The target is the transcriptional regulator MntR from Spirochaetaceae.

Target sequence: MTEYSESLEMYLETILDLSVDGDEVYSVDVAKKLKVSKPSVNRALGILKNDGMINHEHYGSISLTKQGLALAEDVRLRHDSIKAFLICSLNLDPALAEKDACRMEHILSPGTLEAIKDFVKSHTKEPT

Starting binder sequence: SRREKRRAKIAAFYAQLAKVQELARRRRERIKRGGETEADKAEDRKLWKALAELLDIFSEIQSL

All structures and outcomes here come from computational prediction, not from measurement.

The first round applies p.Phe13Leu + p.Ala24Thr + p.Arg45Tyr to the starting binder. In its first helix, Phe13 rests against target Leu77 and Asp80, and Ala24 grazes target Ile87 and Cys88; in its second, Arg45 forms a salt bridge with target Glu126. The combination makes predicted binding much weaker. The binder can no longer be placed with confidence, and this round alone cannot separate the mutations' effects.

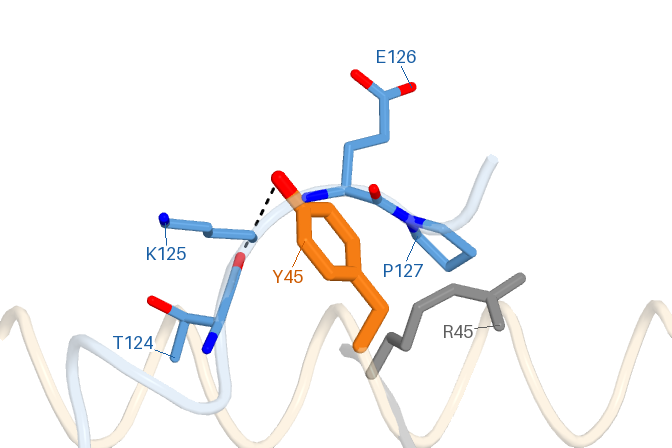
The p.Arg45Tyr site with target Thr124, Lys125, Glu126 and Pro127, showing the old side chain in gray, the new one in orange and target residues in blue. The close-ups each come from a single predicted structure, whose polar contacts are dashed; the text goes by what most predictions agree on, which may be fewer bonds.

Round two tests p.Lys49Arg in the second helix, where the lysine lies against target Thr124. Compared with the running best, the variant is predicted to be about equivalent, and it is not kept. Arginine makes the same contact, which suggests that either long, positive side chain serves.

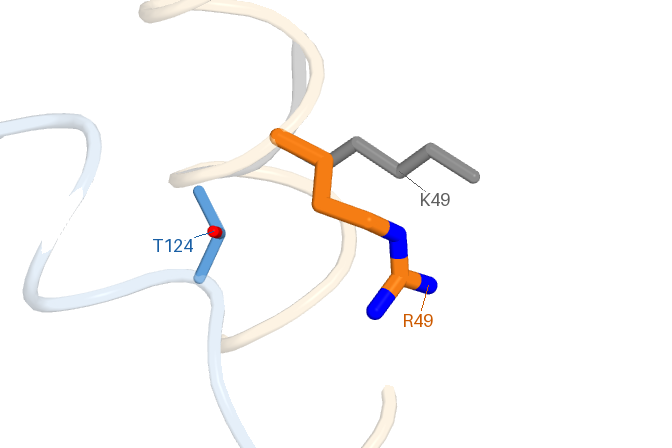
The p.Lys49Arg site with target Thr124.

Round three takes p.Phe13Leu alone, replacing the ring that covers target Leu77 and Asp80. In silico, this should lower affinity sharply. Again no reliable binding arrangement emerges, so this mutation could by itself account for the first round's result. Leucine is hydrophobic too, but probably cannot cover the same surface as a broad, flat ring.

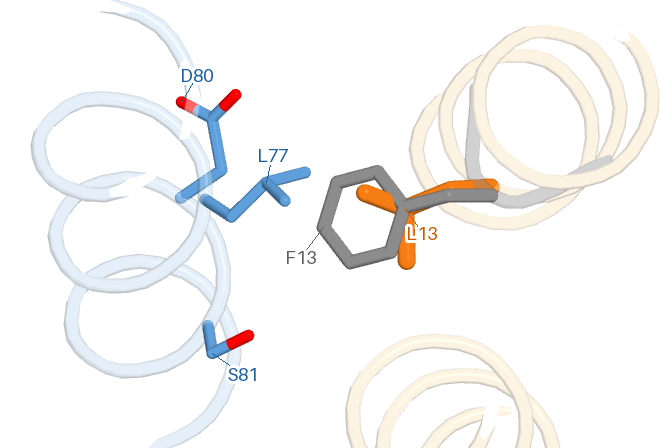
The p.Phe13Leu site with target Leu77, Asp80 and Ser81.

Round four introduces p.Asp44Gln at a second-helix position with no lasting contact with the target. The change seems to help predicted binding, and this design becomes the running best. Glutamine makes no stable contact either, so the contacts do not explain the gain. Its greater tendency to form helices, or the removal of a negative charge, may contribute.

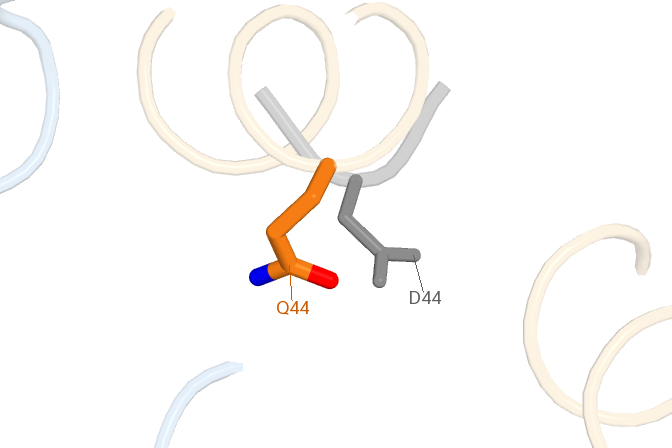
The p.Asp44Gln site, with no target residue near enough to be drawn.

Round five combines p.Ile31Glu + p.Arg45Lys + p.Trp48Tyr. Binder Ile31 brushes target Asn91, Arg45 pairs with target Glu126, and Trp48 nestles among target Ser89, Phe119, Val120, His123 and Thr124. Together they make modelled binding weaker. Glu31 still only brushes Asn91, Lys45 loses the salt bridge, and Tyr48 merely skims Cys88, Val120 and Thr124. Binder Lys49 also leaves Thr124, although Arg27 gains a hydrogen bond to Asn91 and Leu51 reaches Cys88. Losing the tryptophan's packing and the salt bridge are both plausible causes, but neither is isolated.

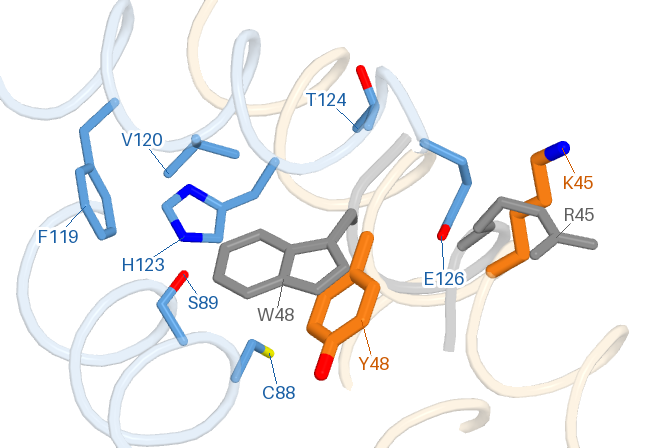
The p.Trp48Tyr and p.Arg45Lys sites with target Cys88, Ser89, Phe119, Val120, His123, Thr124 and Glu126.

Round six alters the second helix with p.Trp48Phe + p.Leu55Val + p.Asp56Glu. Trp48 occupies the patch around target Phe119 and Val120, Leu55 sits against target Ser81, Lys117 and Val120, and Asp56 lightly touches target Lys117 and Lys121. Against the running best, the prediction is far worse. The binder's position becomes uncertain. Shrinking two hydrophobic side chains may leave the interface poorly filled, though no single mutation can be blamed.

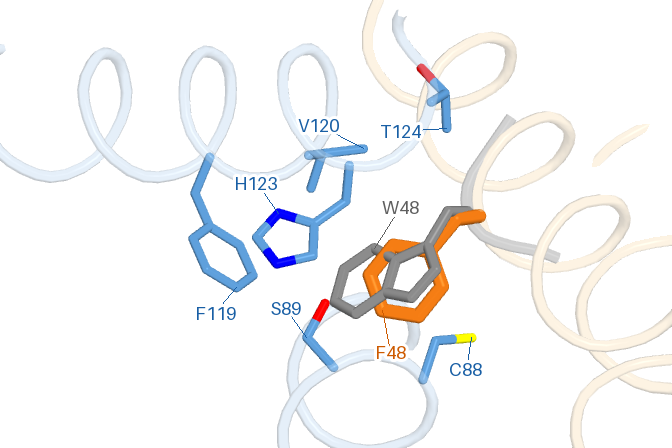
The p.Trp48Phe site with target Cys88, Ser89, Phe119, Val120, His123 and Thr124.

Round seven makes p.Leu55Lys, replacing the leucine that meets target Ser81, Lys117 and Val120. In silico, affinity should fall steeply. No dependable complex is obtained. The likely difficulty is that lysine brings a positive charge into a partly hydrophobic site beside the target's own Lys117.

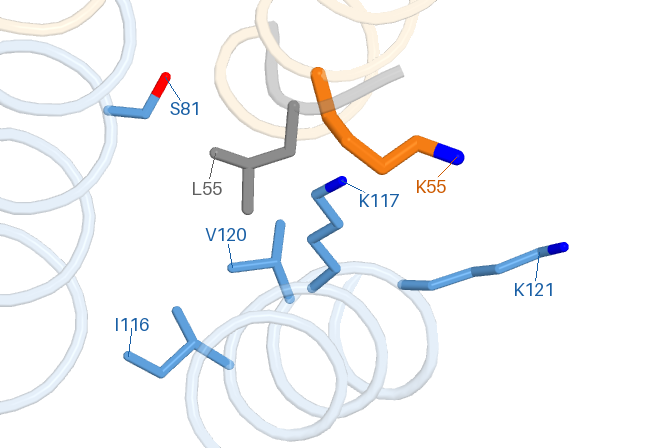
The p.Leu55Lys site with target Ser81, Ile116, Lys117, Val120 and Lys121.

In round eight, p.Tyr14Phe removes the hydroxyl from a first-helix tyrosine that leans on target Leu77 and hydrogen-bonds to target Asp80. The change seems to hurt predicted binding. The ring stays on Leu77, but the hydrogen bond is gone. Binder Ile10 also slips off Leu77, while Arg27 gains a bond to target Asn91. The hydroxyl appears valuable as a partner for the Asp80 carboxylate.

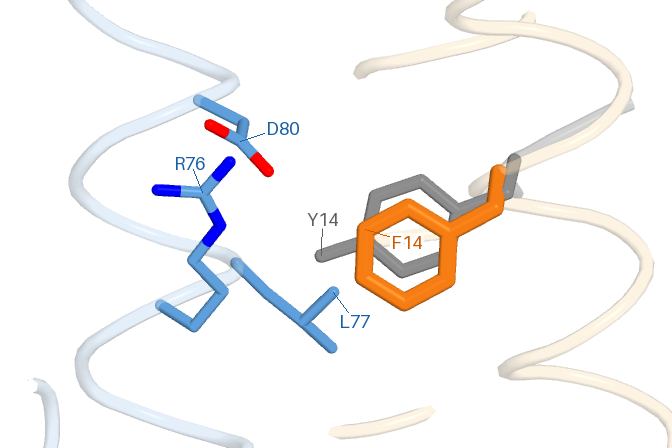
The p.Tyr14Phe site with target Arg76, Leu77 and Asp80.

Round nine tests p.Phe58Leu late in the second helix, where the ring contacts target Leu77, Arg78 and Ser81. The mutation makes predicted binding essentially no different, and is not retained. Leucine keeps only the Leu77 contact, and binder Leu55 loses Ser81. Unlike the ring at position 13, this one appears dispensable.

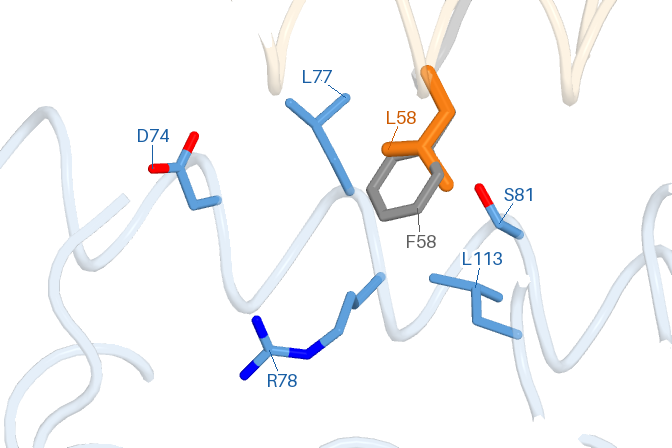
The p.Phe58Leu site with target Asp74, Leu77, Arg78, Ser81 and Leu113.

Round ten makes p.Ile10Leu in the first helix, where isoleucine lies against target Glu73 and Leu77. The variant is computed to be worse than the running best. Leucine retains Leu77 but loses Glu73. As the two side chains are isomers, shape is the probable cause, with isoleucine's branch near the backbone fitting this surface more closely.

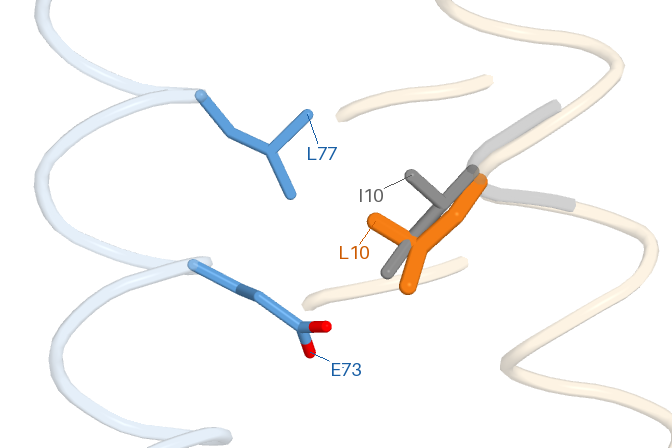
The p.Ile10Leu site with target Glu73 and Leu77.

Round eleven introduces p.Leu51Ala in the middle of the second helix, where leucine fits against target Ala84, Phe85 and Val120. In silico, this should reduce affinity greatly. Alanine touches only target Cys88, which binder Trp48 now also meets. A methyl group presumably cannot fill the hydrophobic hollow that leucine occupies.

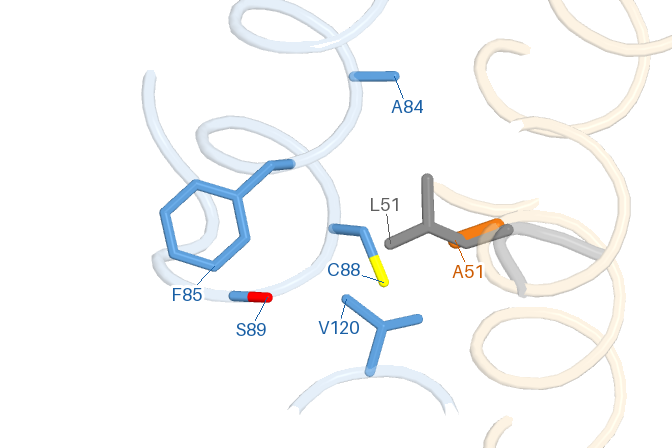
The p.Leu51Ala site with target Ala84, Phe85, Cys88, Ser89 and Val120.

Round twelve applies p.Leu54Phe to a second-helix residue that only grazes target Ala84. The change seems to hurt predicted binding severely. The ring presses against target Asp80, Ser81 and Ala84, while binder Leu51 trades its contact with Phe85 for one with Cys88. The added bulk may dislodge a more valuable neighbour, so extra contact need not mean a better fit.

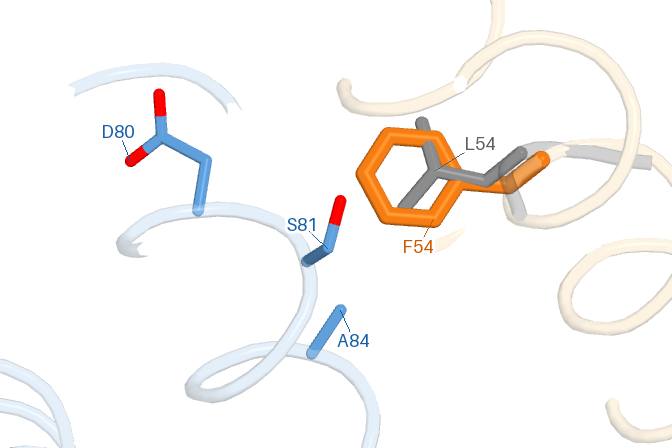
The p.Leu54Phe site with target Asp80, Ser81 and Ala84.

Round thirteen tests p.Ile31Gln near the end of the first helix, where isoleucine brushes target Asn91. The mutation makes predicted binding stronger and joins p.Asp44Gln in the running best. Glutamine's own contact remains marginal, but binder Arg27 gains a hydrogen bond to Asn91. A polar residue may suit this edge of the interface. The new bond is at most a partial explanation, since it also appears in the weaker designs of rounds five and eight.

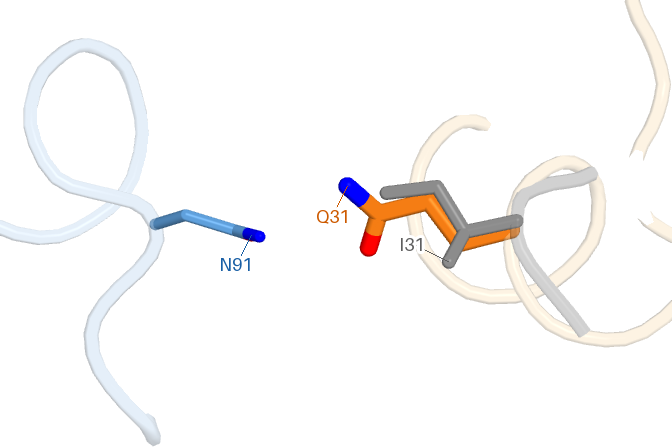
The p.Ile31Gln site with target Asn91.

Round fourteen combines p.Arg6Val + p.Arg28Lys + p.Ser59Ile. Binder Arg6 lies on target Ala70, hydrogen-bonds to its backbone and forms salt bridges with target Glu73 and Asp74. Arg28 skims target Pro94, and Ser59 hydrogen-bonds to target Lys117. Relative to the running best, the predicted result is far worse. Val6 and Lys28 hold no stable contacts, and Ile59 rests against Glu114 and Lys117 without the hydrogen bond. Binder Asp56 loses its salt bridge to target Lys121, while Arg7 pairs with Glu73, Leu55 reaches Ile116 and Phe58 reaches Leu113. These gains apparently fail to replace the lost polar network, though each mutation's share is unknown.

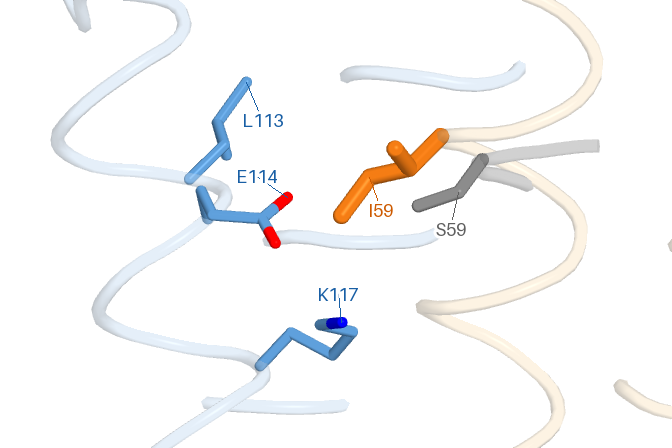
The p.Ser59Ile site with target Leu113, Glu114 and Lys117.

Round fifteen applies p.Tyr14Lys + p.Phe58Leu + p.Gln62Lys. Binder Tyr14 contacts target Leu77 and hydrogen-bonds to Asp80, Phe58 lies against target Leu77 and Arg78, and Gln62 grazes target Asp74. In silico, the set should lower affinity. Lys14 finds no lasting partner, Leu58 keeps only Leu77, Lys62 brushes Leu113, and binder Leu55 loses Ser81. Because p.Phe58Leu was neutral alone and p.Tyr14Phe was harmful, losing the tyrosine is the likeliest cause, although Lys62 may contribute.

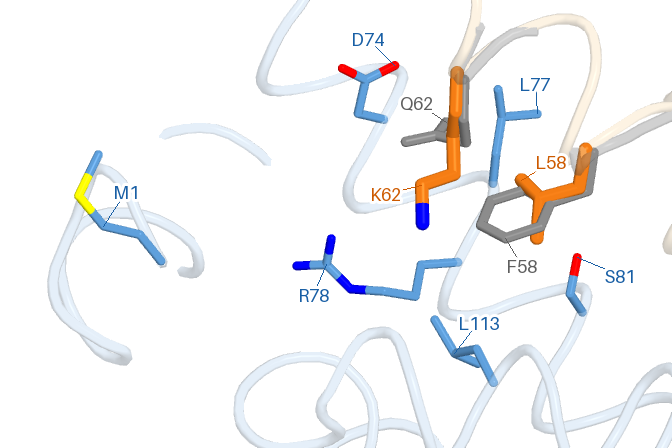
The p.Phe58Leu and p.Gln62Lys sites with target Met1, Asp74, Leu77, Arg78, Ser81 and Leu113.

Round sixteen brings together p.Gln21Glu + p.Lys49Arg + p.Phe58Glu. Binder Gln21 has no persistent target contact, Lys49 touches target Thr124, and Phe58 meets target Leu77 and Arg78. The combination seems to help predicted binding, and all three mutations enter the running best. Glu21 remains without a partner, Arg49 keeps Thr124, and Glu58 retains Leu77 while forming a salt bridge with target Lys117. That bridge is a plausible source of the gain, given that p.Lys49Arg was neutral earlier, but p.Phe58Glu has not been tested alone.

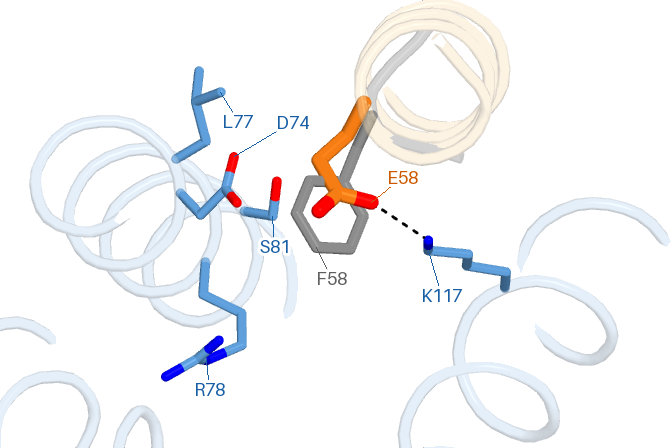
The p.Phe58Glu site with target Asp74, Leu77, Arg78, Ser81 and Lys117.

Round seventeen makes p.Leu51Lys at the leucine set among target Ala84, Phe85 and Val120. This makes modelled binding much weaker. The binder has no trustworthy placement, probably because burying a charge among these nonpolar residues is costly. Taken with the alanine variant, this suggests that the position needs both bulk and hydrophobicity.

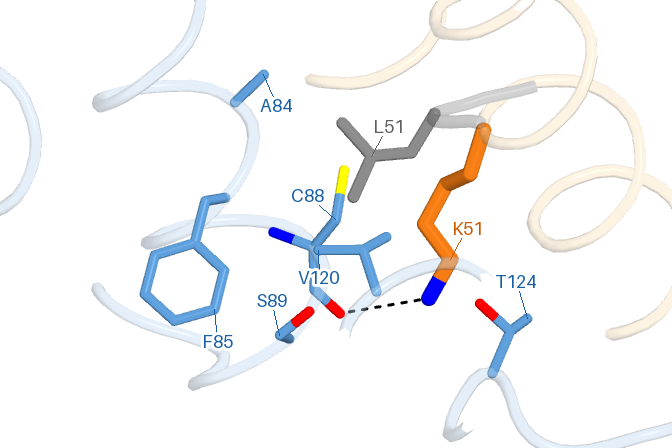
The p.Leu51Lys site with target Ala84, Phe85, Cys88, Ser89, Val120 and Thr124.

Round eighteen tests p.Gln31Arg, where the glutamine lightly touches target Asn91. The prediction is about level with the running best, so glutamine stays. Arginine makes the same marginal contact, consistent with a peripheral position that accepts more than one polar side chain.

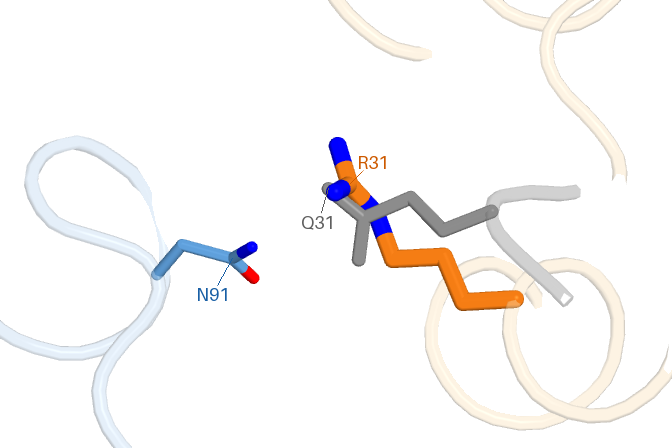
The p.Gln31Arg site with target Asn91.

The best design overall is that of round sixteen, which carries p.Gln21Glu + p.Ile31Gln + p.Asp44Gln + p.Lys49Arg + p.Phe58Glu. Its interface is modelled with confidence, and it is predicted to bind far better than the starting design.

Final binder sequence: SRREKRRAKIAAFYAQLAKVEELARRRRERQKRGGETEADKAEQRKLWRALAELLDIESEIQSL

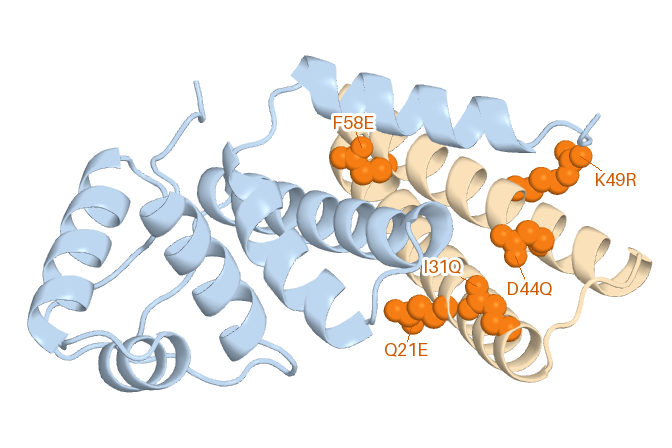
The whole final complex, with the target in pale blue, the binder in pale orange and the side chains that differ from the start as orange spheres.

For this target, the predictions favor a closely fitted hydrophobic core on both binder helices. The first calls for isoleucine at position 10 by target Glu73, an aromatic ring at 13 over target Leu77 and Asp80, and tyrosine at 14 to hydrogen-bond with Asp80. The second calls for leucine at 51 against target Ala84, Phe85 and Val120, and leucine at 55 by Val120 and Lys117. Tryptophan at 48, against target Phe119 and His123, also looks important, although it was changed only in combinations.

Around this core, the predictions favor complementary polar residues, on less direct evidence. Binder Arg6 pairs with target Glu73 and Asp74, Arg45 with Glu126, Asp56 with Lys121, and Glu58 and Ser59 with Lys117, while Arg27 hydrogen-bonds to Asn91 and the backbone of Ile87 and Cys88. At the margins, glutamine is favored at 44, glutamine or arginine at 31, and either lysine or arginine serves at 49. The changes to avoid are smaller side chains at 13 or 51, lysine at 51 or 55, leucine at 10, loss of the hydroxyl at 14, and a bulky ring at 54.